# Mutations at the interface of a minibinder with a DUF1573 protein

The target is a DUF1573 domain-containing protein from Bacteroidota. Its binding site combines one face of a helix with neighbouring strands and loops, and mixes nonpolar surface with charged side chains. The binder is a helical protein of 80 residues. All structures and binding outcomes described here are computed, and none is measured.

Target sequence: MKKILFIALSLTVLFACDNKQKEGHKDENELAEELRPTADKFPVMKFDRSVVDFGKITEGDTVFHTFKFTNTGNIPLVLSAVNASCGCTTPEWTNEPVEPGKSGYIKVKFNSKYKEGKLQKTVTAYANTLPPDNTVSFKVEVLKKPVQ

Starting binder sequence: DEYERYRRRVIIIIQIIATILAIQEILRRSGGRRRARRRFRRRLRRLERALRRARTLEELEEVREQARRLFREVLRRLRR

A model of the two together, with the target as the first chain:
Amino acid sequence: MKKILFIALSLTVLFACDNKQKEGHKDENELAEELRPTADKFPVMKFDRSVVDFGKITEGDTVFHTFKFTNTGNIPLVLSAVNASCGCTTPEWTNEPVEPGKSGYIKVKFNSKYKEGKLQKTVTAYANTLPPDNTVSFKVEVLKKPVQ
Amino acid sequence: DEYERYRRRVIIIIQIIATILAIQEILRRSGGRRRARRRFRRRLRRLERALRRARTLEELEEVREQARRLFREVLRRLRR
């Protein structure tokens, strides 16, 4: 029977003093092989909703959204970076490994000041997935406040 | 305290490794631009050595920042 190494919630795996000492202390090469996607083992970042429509907002409003994803693959998923379109920031995302079957998040903040019209913004999460880029988006229509 | 420092070190190392893996995959799937890819592979090897040498949290955070900068340059140059 093949032994499957897991990067569980990394704390548990890293500190496990099981019957074998080296499972409690992994070097960089071992961690790289456990996280490297292959044809038979890879993480999958599956978003609950990959496109969100915020509808109409008034210029000056700030919109927040949390994109939730589940790792439907069979090795831990680790986010490396999150890029957002201009005017959009990603103040927080899951920084710990997301084990198979578990969920993570990407928080997005959009400031509509000095913007107007129908906008579509893209947020790309980079991870140890194949391919490494995983994209979500939102739509919003920014209405200018009437001048008195 | 010491447990929390160890935990933070491991998370940073994992983040660096995931970034390296993502760079490697983009470099592997990119067609053409052989000179640019070779330069990025050399920089990636320097990054890997820096990871091996890092001893403190501050050194690991610097390596992570270097990895993120390299990744942004790779994406800008080789995205398509």

Binder helix 1 initially runs across the site, with I14, I17, A18 and L21 covering a patch that includes target L31, A32, L35, V78 and P97. Binder R7 and R29 form salt bridges with target E96 and D133, respectively. Helix 2 touches target E28, and helix 3 rests against target S80, A81 and Y126.

## Contacts with the target's strands and helix

The first candidate combines T19D in helix 1 with F71A in helix 3 and is predicted to bind worse than the starting design. Binder D19 still hydrogen bonds to target S80 but lacks threonine's backbone bond, while A71 no longer reaches target S80, A81 or Y126. The binder shifts, bringing its R9 and I13 against target E28. Either the missing ring or the new charge near the strand could be responsible.

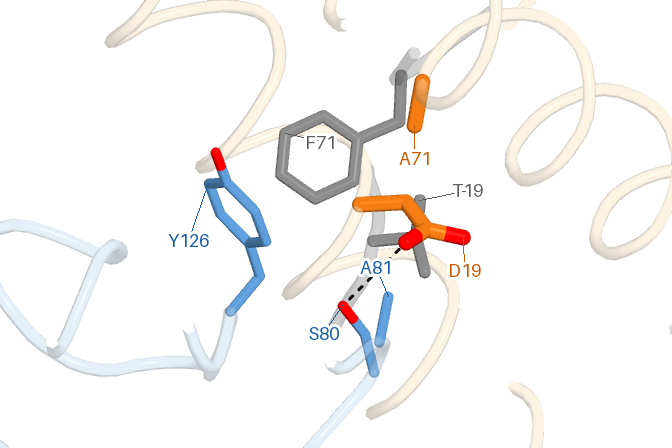
T19D and F71A beside target S80, A81 and Y126, with old side chains in gray, new ones in orange and target residues in blue. The close-ups each come from a single predicted structure, whose polar contacts are dashed; the text follows the consensus of the predictions, so the two can differ.

With I17N in helix 1 and L75Q in helix 3, the design is expected to be a far weaker binder. Originally, binder I17 lies against target E28, L31, A32 and L35, and binder L75 against target Y126. The candidate cannot be placed reliably, so its contacts are unknown. Polar amides probably suit these largely nonpolar surfaces poorly, although the two effects cannot be separated.

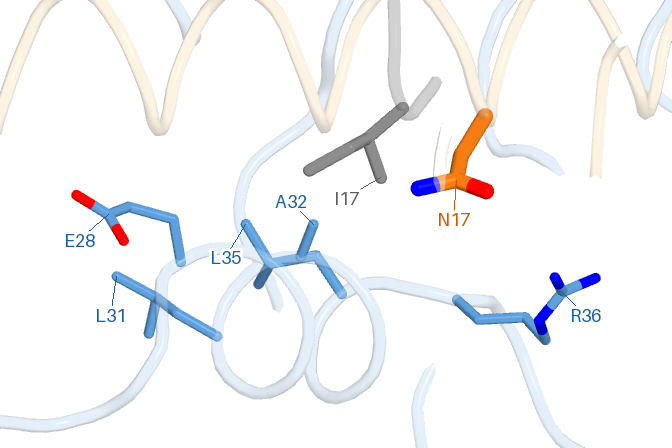
I17N with target E28, L31, A32, L35 and R36.

## The start of helix 1 and the polar contacts

Y3W, near the beginning of helix 1, leaves predicted binding about the same. The tyrosine only grazes target F15, whereas tryptophan rests on target L5. This contact lies outside the main site and appears to add little, and the starting design remains the best design so far.

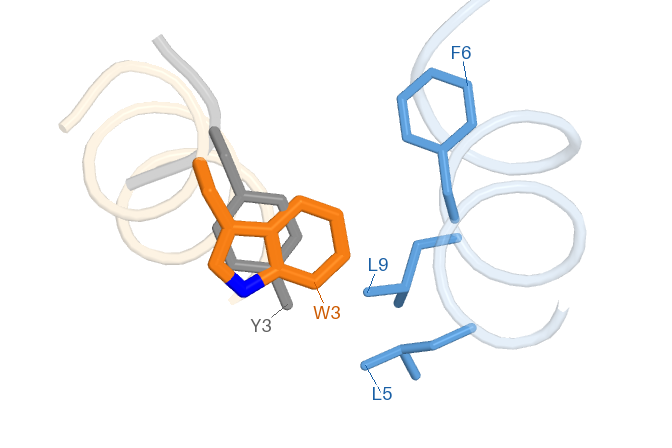
Y3W near target L5, F6 and L9, with the old binder superimposed on the new pose.

The Q24Y candidate is predicted to bind worse. Glutamine at this helix 1 position hydrogen bonds to target R36, while tyrosine finds no lasting partner. The backbone hydrogen bond between binder A18 and target S80 also disappears. A flexible amide can readily accept a hydrogen bond from arginine, and the bulky ring probably cannot reproduce that geometry.

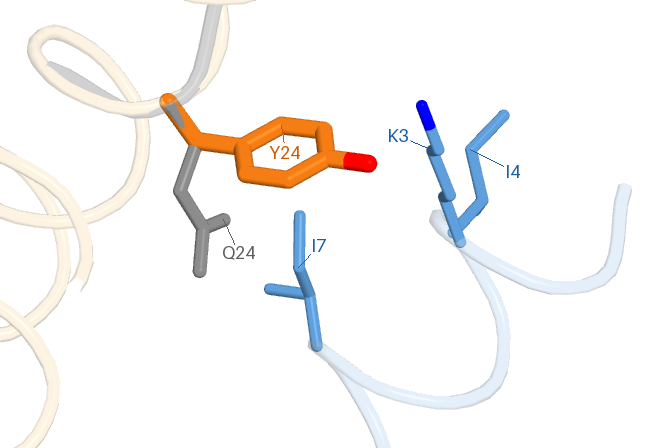
Q24Y and target K3, I4 and I7, with the old binder laid over the new pose.

Pairing R7H in helix 1 with R68L in helix 3 gives a candidate expected to bind about equally well. Binder H7 gives up the salt bridge to target E96. Binder position 68 stays at the margin, brushing target S80 as arginine and target S80 and A81 as leucine.

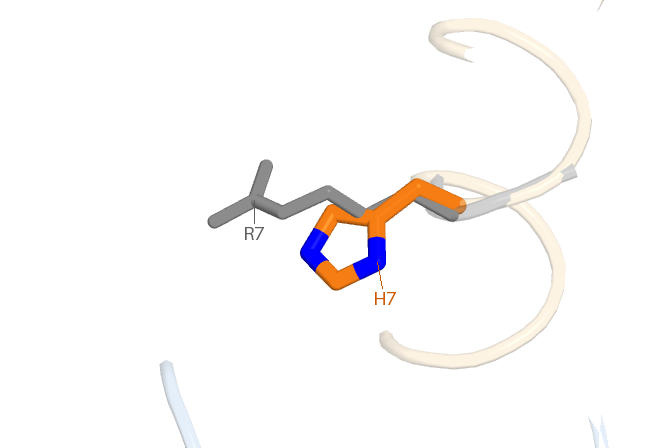
R7H with the old binder overlaid on the new pose and no target residue near enough to draw.

R7H alone also makes no appreciable difference to predicted binding. Again the bridge to target E96 is lost without replacement, which suggests that R68L is not masking a penalty in the preceding candidate. Salt bridges open to water often contribute little, and that may apply here. Neither mutation is carried forward.

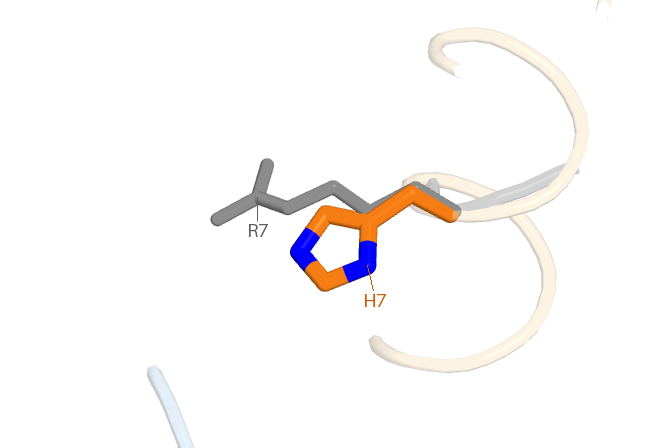
R7H alone, with the old binder overlaid on the new pose and no target residue within drawing range.

## The nonpolar face and its supporting helices

I14L, in helix 1, is expected to make a stronger binder, and this candidate becomes the best design so far. Isoleucine contacts target L31, V78 and P97, whereas leucine settles against target L31 and L35. Farther along, binder A22 gains contact with target P132. Leucine has the same volume as isoleucine but branches farther from the backbone, so a better fit against the target helix, or its greater helix preference, may explain the gain.

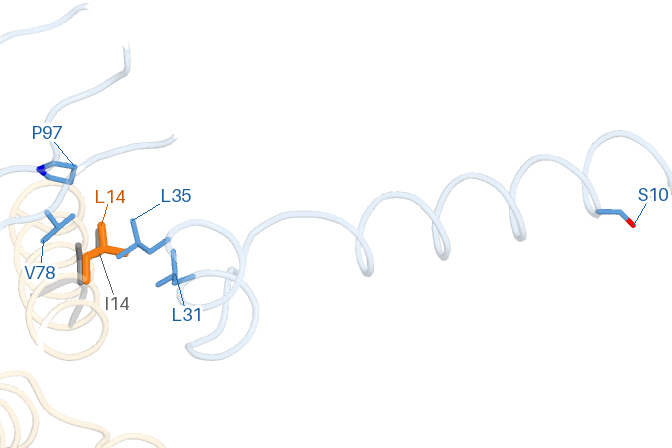
I14L among target L31, L35, V78 and P97.

Adding E25D in helix 1 and F71K in helix 3 to the I14L design yields a candidate predicted to bind far worse. Beforehand, binder E25 lies along target L130 and P132, and binder F71 covers target A81 and Y126. Afterwards, no dependable binding arrangement emerges. Aspartate offers less reach, and lysine puts a charge where an aromatic ring sat. Either could disrupt the packing.

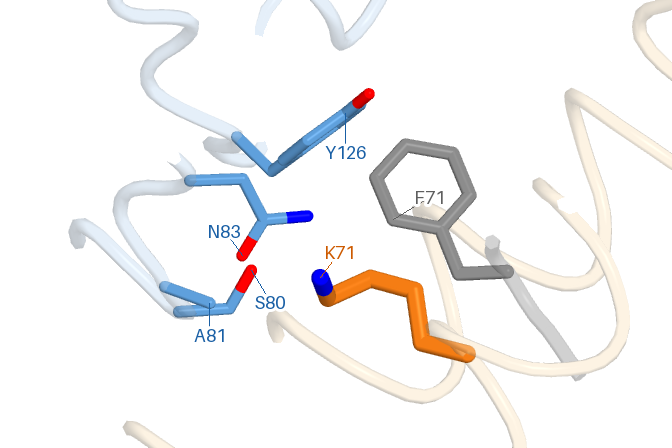
F71K beside target S80, A81, N83 and Y126.

On its own, F71S is predicted to bind worse than the I14L design. The small, polar serine loses the ring's contacts with target A81 and Y126 and makes no stable new ones. This candidate isolates binder position 71 and suggests that its nonpolar bulk matters, consistent with the candidates containing alanine or lysine there.

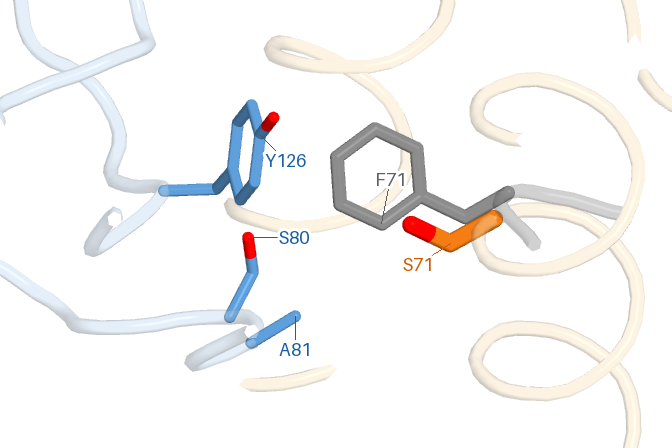
F71S with target S80, A81 and Y126.

A much weaker binder is expected from I17E in helix 1 together with L51I in helix 2. Binder E17 keeps contact with target A32 and forms a salt bridge with target R36, but leaves target L31 and L35. Binder I51 loses leucine's contact with target E28. Elsewhere, binder L21 and E25 part from target L35 and L130, respectively, while binder R9 pairs with target E28. The new charge pairs apparently do not repay the lost packing, though neither mutation is tested alone.

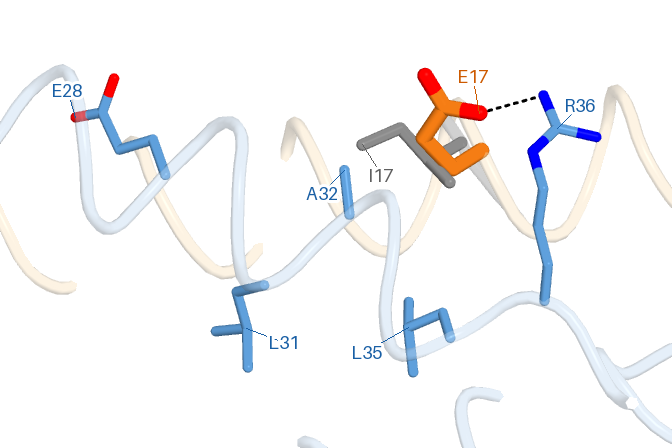
I17E facing target E28, L31, A32, L35 and R36.

## The middle of helix 1 against the strands

T19F and A22I together are predicted to bind better, and both join I14L in the best design so far. In the I14L design, binder T19 only skims target S80, whereas F19 lies against target S80 and A81. Binder I22 retains alanine's contact with target P132 and extends to target Y126 and A127. Binder Q15 also gains a backbone hydrogen bond to target S80. The larger nonpolar side chains plausibly fill space between helix and strands, but the gain cannot be assigned to either one.

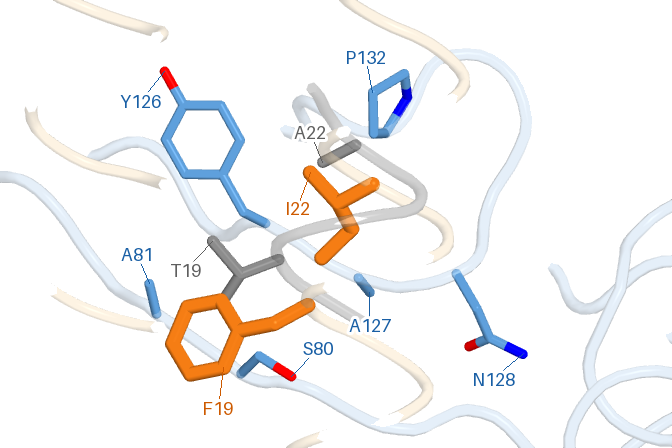
T19F and A22I with target S80, A81, Y126, A127 and P132.

Predicted binding is essentially unchanged by I22L. Leucine touches target Y126, A127 and P132 just as isoleucine does, although binder F19 loses target A81 and binder Q15 loses its backbone bond to target S80. This spot seems to accept either branching pattern, unlike the apparent preference at binder position 14. The design keeps I22.

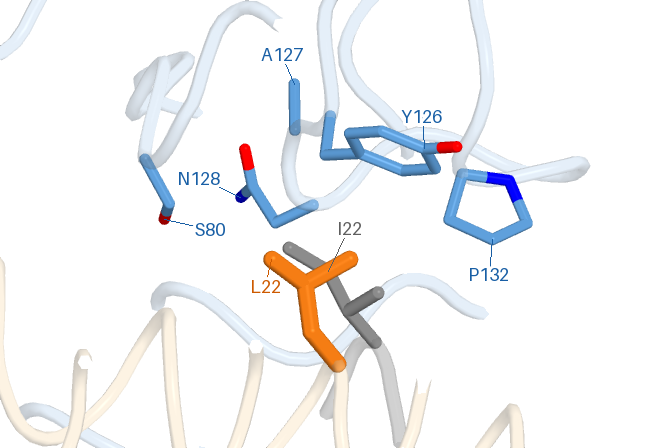
I22L next to target Y126, A127, N128 and P132.

The Q15K candidate is expected to be neither a stronger nor a weaker binder. Lysine preserves glutamine's hydrogen bonds with target S80 and the backbone of target N95, adds one to the backbone of target L79, and lies along N95. Meanwhile, binder I11 loses contact with target E96. Both side chains can donate hydrogen bonds to backbone carbonyls, which may make them interchangeable here. Q15 is retained.

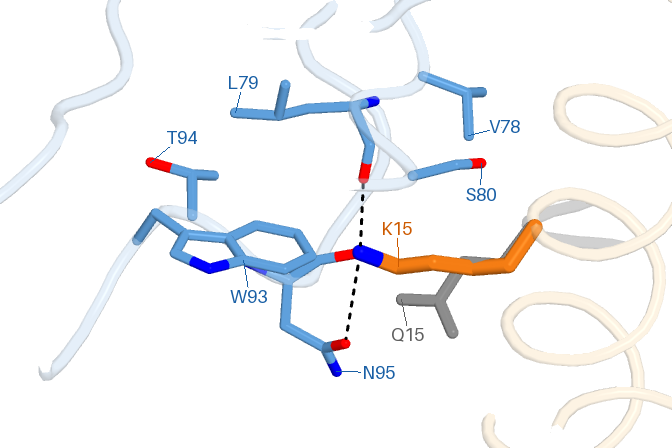
Q15K near target V78, L79, S80 and N95.

## The flanks of the interface

Y6W with R9L, both early in helix 1, is predicted to bind about as well as the best design so far. Neither position holds a persistent target contact before or after mutation, which probably explains the tolerance. Binder I11 gains target N95, and binder L14 and I17 lose target L35, with no evident net effect. The mutations are not kept.

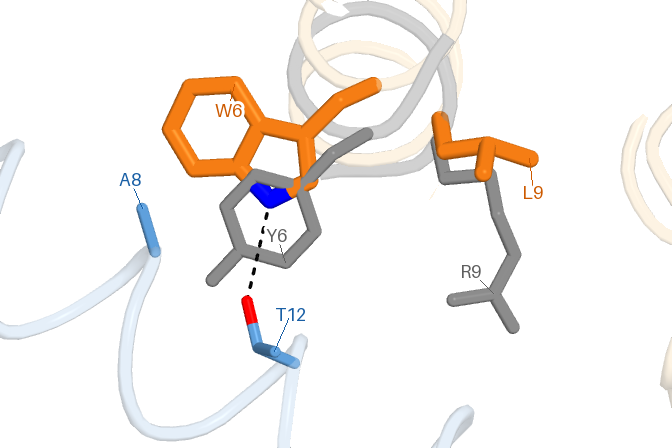
Y6W and R9L near target A8 and T12, with the old binder superimposed on the new pose.

Combining Q24H in helix 1 with L75F in helix 3 is expected to give a weaker binder. Histidine loses the hydrogen bond to target R36, as tyrosine does at this position. Binder F75 stays against target Y126, but the binder shifts and its I13 meets target E28. The missing bond and the larger ring are both possible causes.

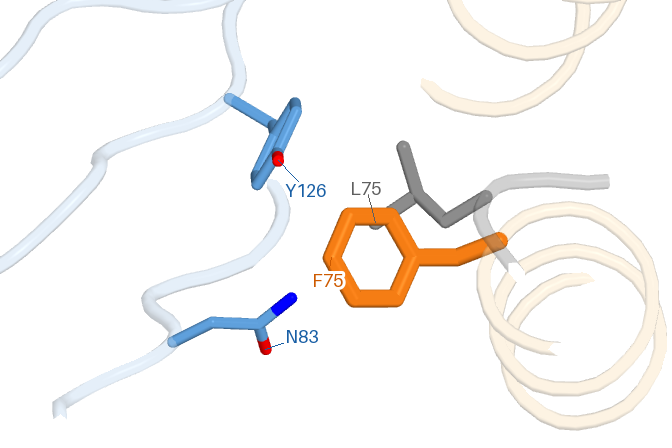
L75F, from the candidate that also carries Q24H, with target N83 and Y126.

L75F alone is predicted to bind far worse than the best design so far. The side chain now meets target N83 instead of Y126, and the binder moves. Binder I11, L14 and Q15 lose their respective contacts with target E96, L31 and N95, while binder R9 and I13 engage the target helix. The ring may be too bulky to replace leucine without displacing helix 1, since both F75 candidates shift. The contacts do not establish why the penalty is smaller alongside Q24H.

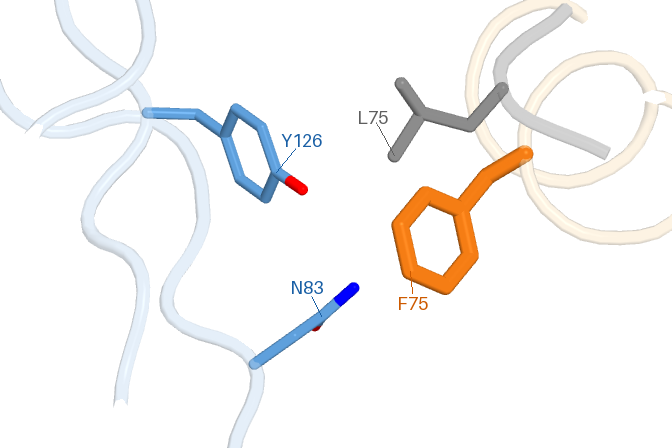
L75F alone, with target N83 and Y126.

## The interface as a whole

The best design overall carries I14L, T19F and A22I. It is predicted to bind far better than the starting design, and its interface is modelled with confidence.

Final binder sequence: DEYERYRRRVIIILQIIAFILIIQEILRRSGGRRRARRRFRRRLRRLERALRRARTLEELEEVREQARRLFREVLRRLRR

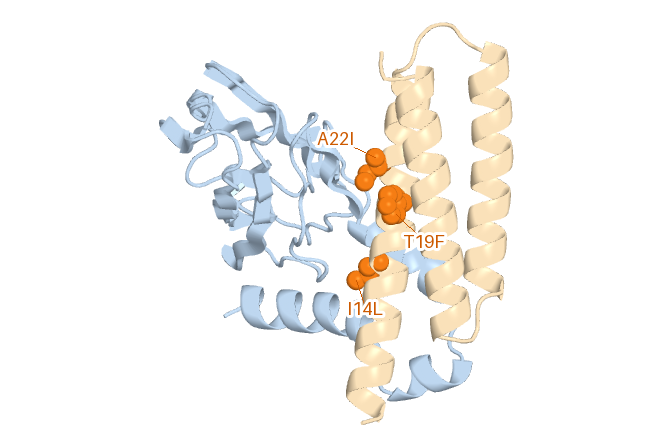
The final complex, with the target in pale blue, the binder in pale orange and side chains that differ from the start as orange spheres.

The predictions favor a continuous nonpolar face on binder helix 1. Leucine at 14, together with I17, A18 and L21, covers the patch around target L31, L35 and V78. Phenylalanine at 19, combined with isoleucine or leucine at 22, extends that face over target S80, Y126, A127 and P132. On helix 3, they favor the ring of F71 against target A81 and Y126, and leucine rather than phenylalanine at 75.

Among the binder's polar positions, glutamine is favored at 24, where it reaches target R36, and either glutamine or lysine serves at 15. Binder positions 3, 6, 7, 9 and 68 tolerate the substitutions tried. The predictions argue against rings at 24 and 75 and against small or polar side chains at 71. Less certainly, because the evidence comes from paired mutations, they also disfavor polar or charged residues at 17 and aspartate at 19 or 25.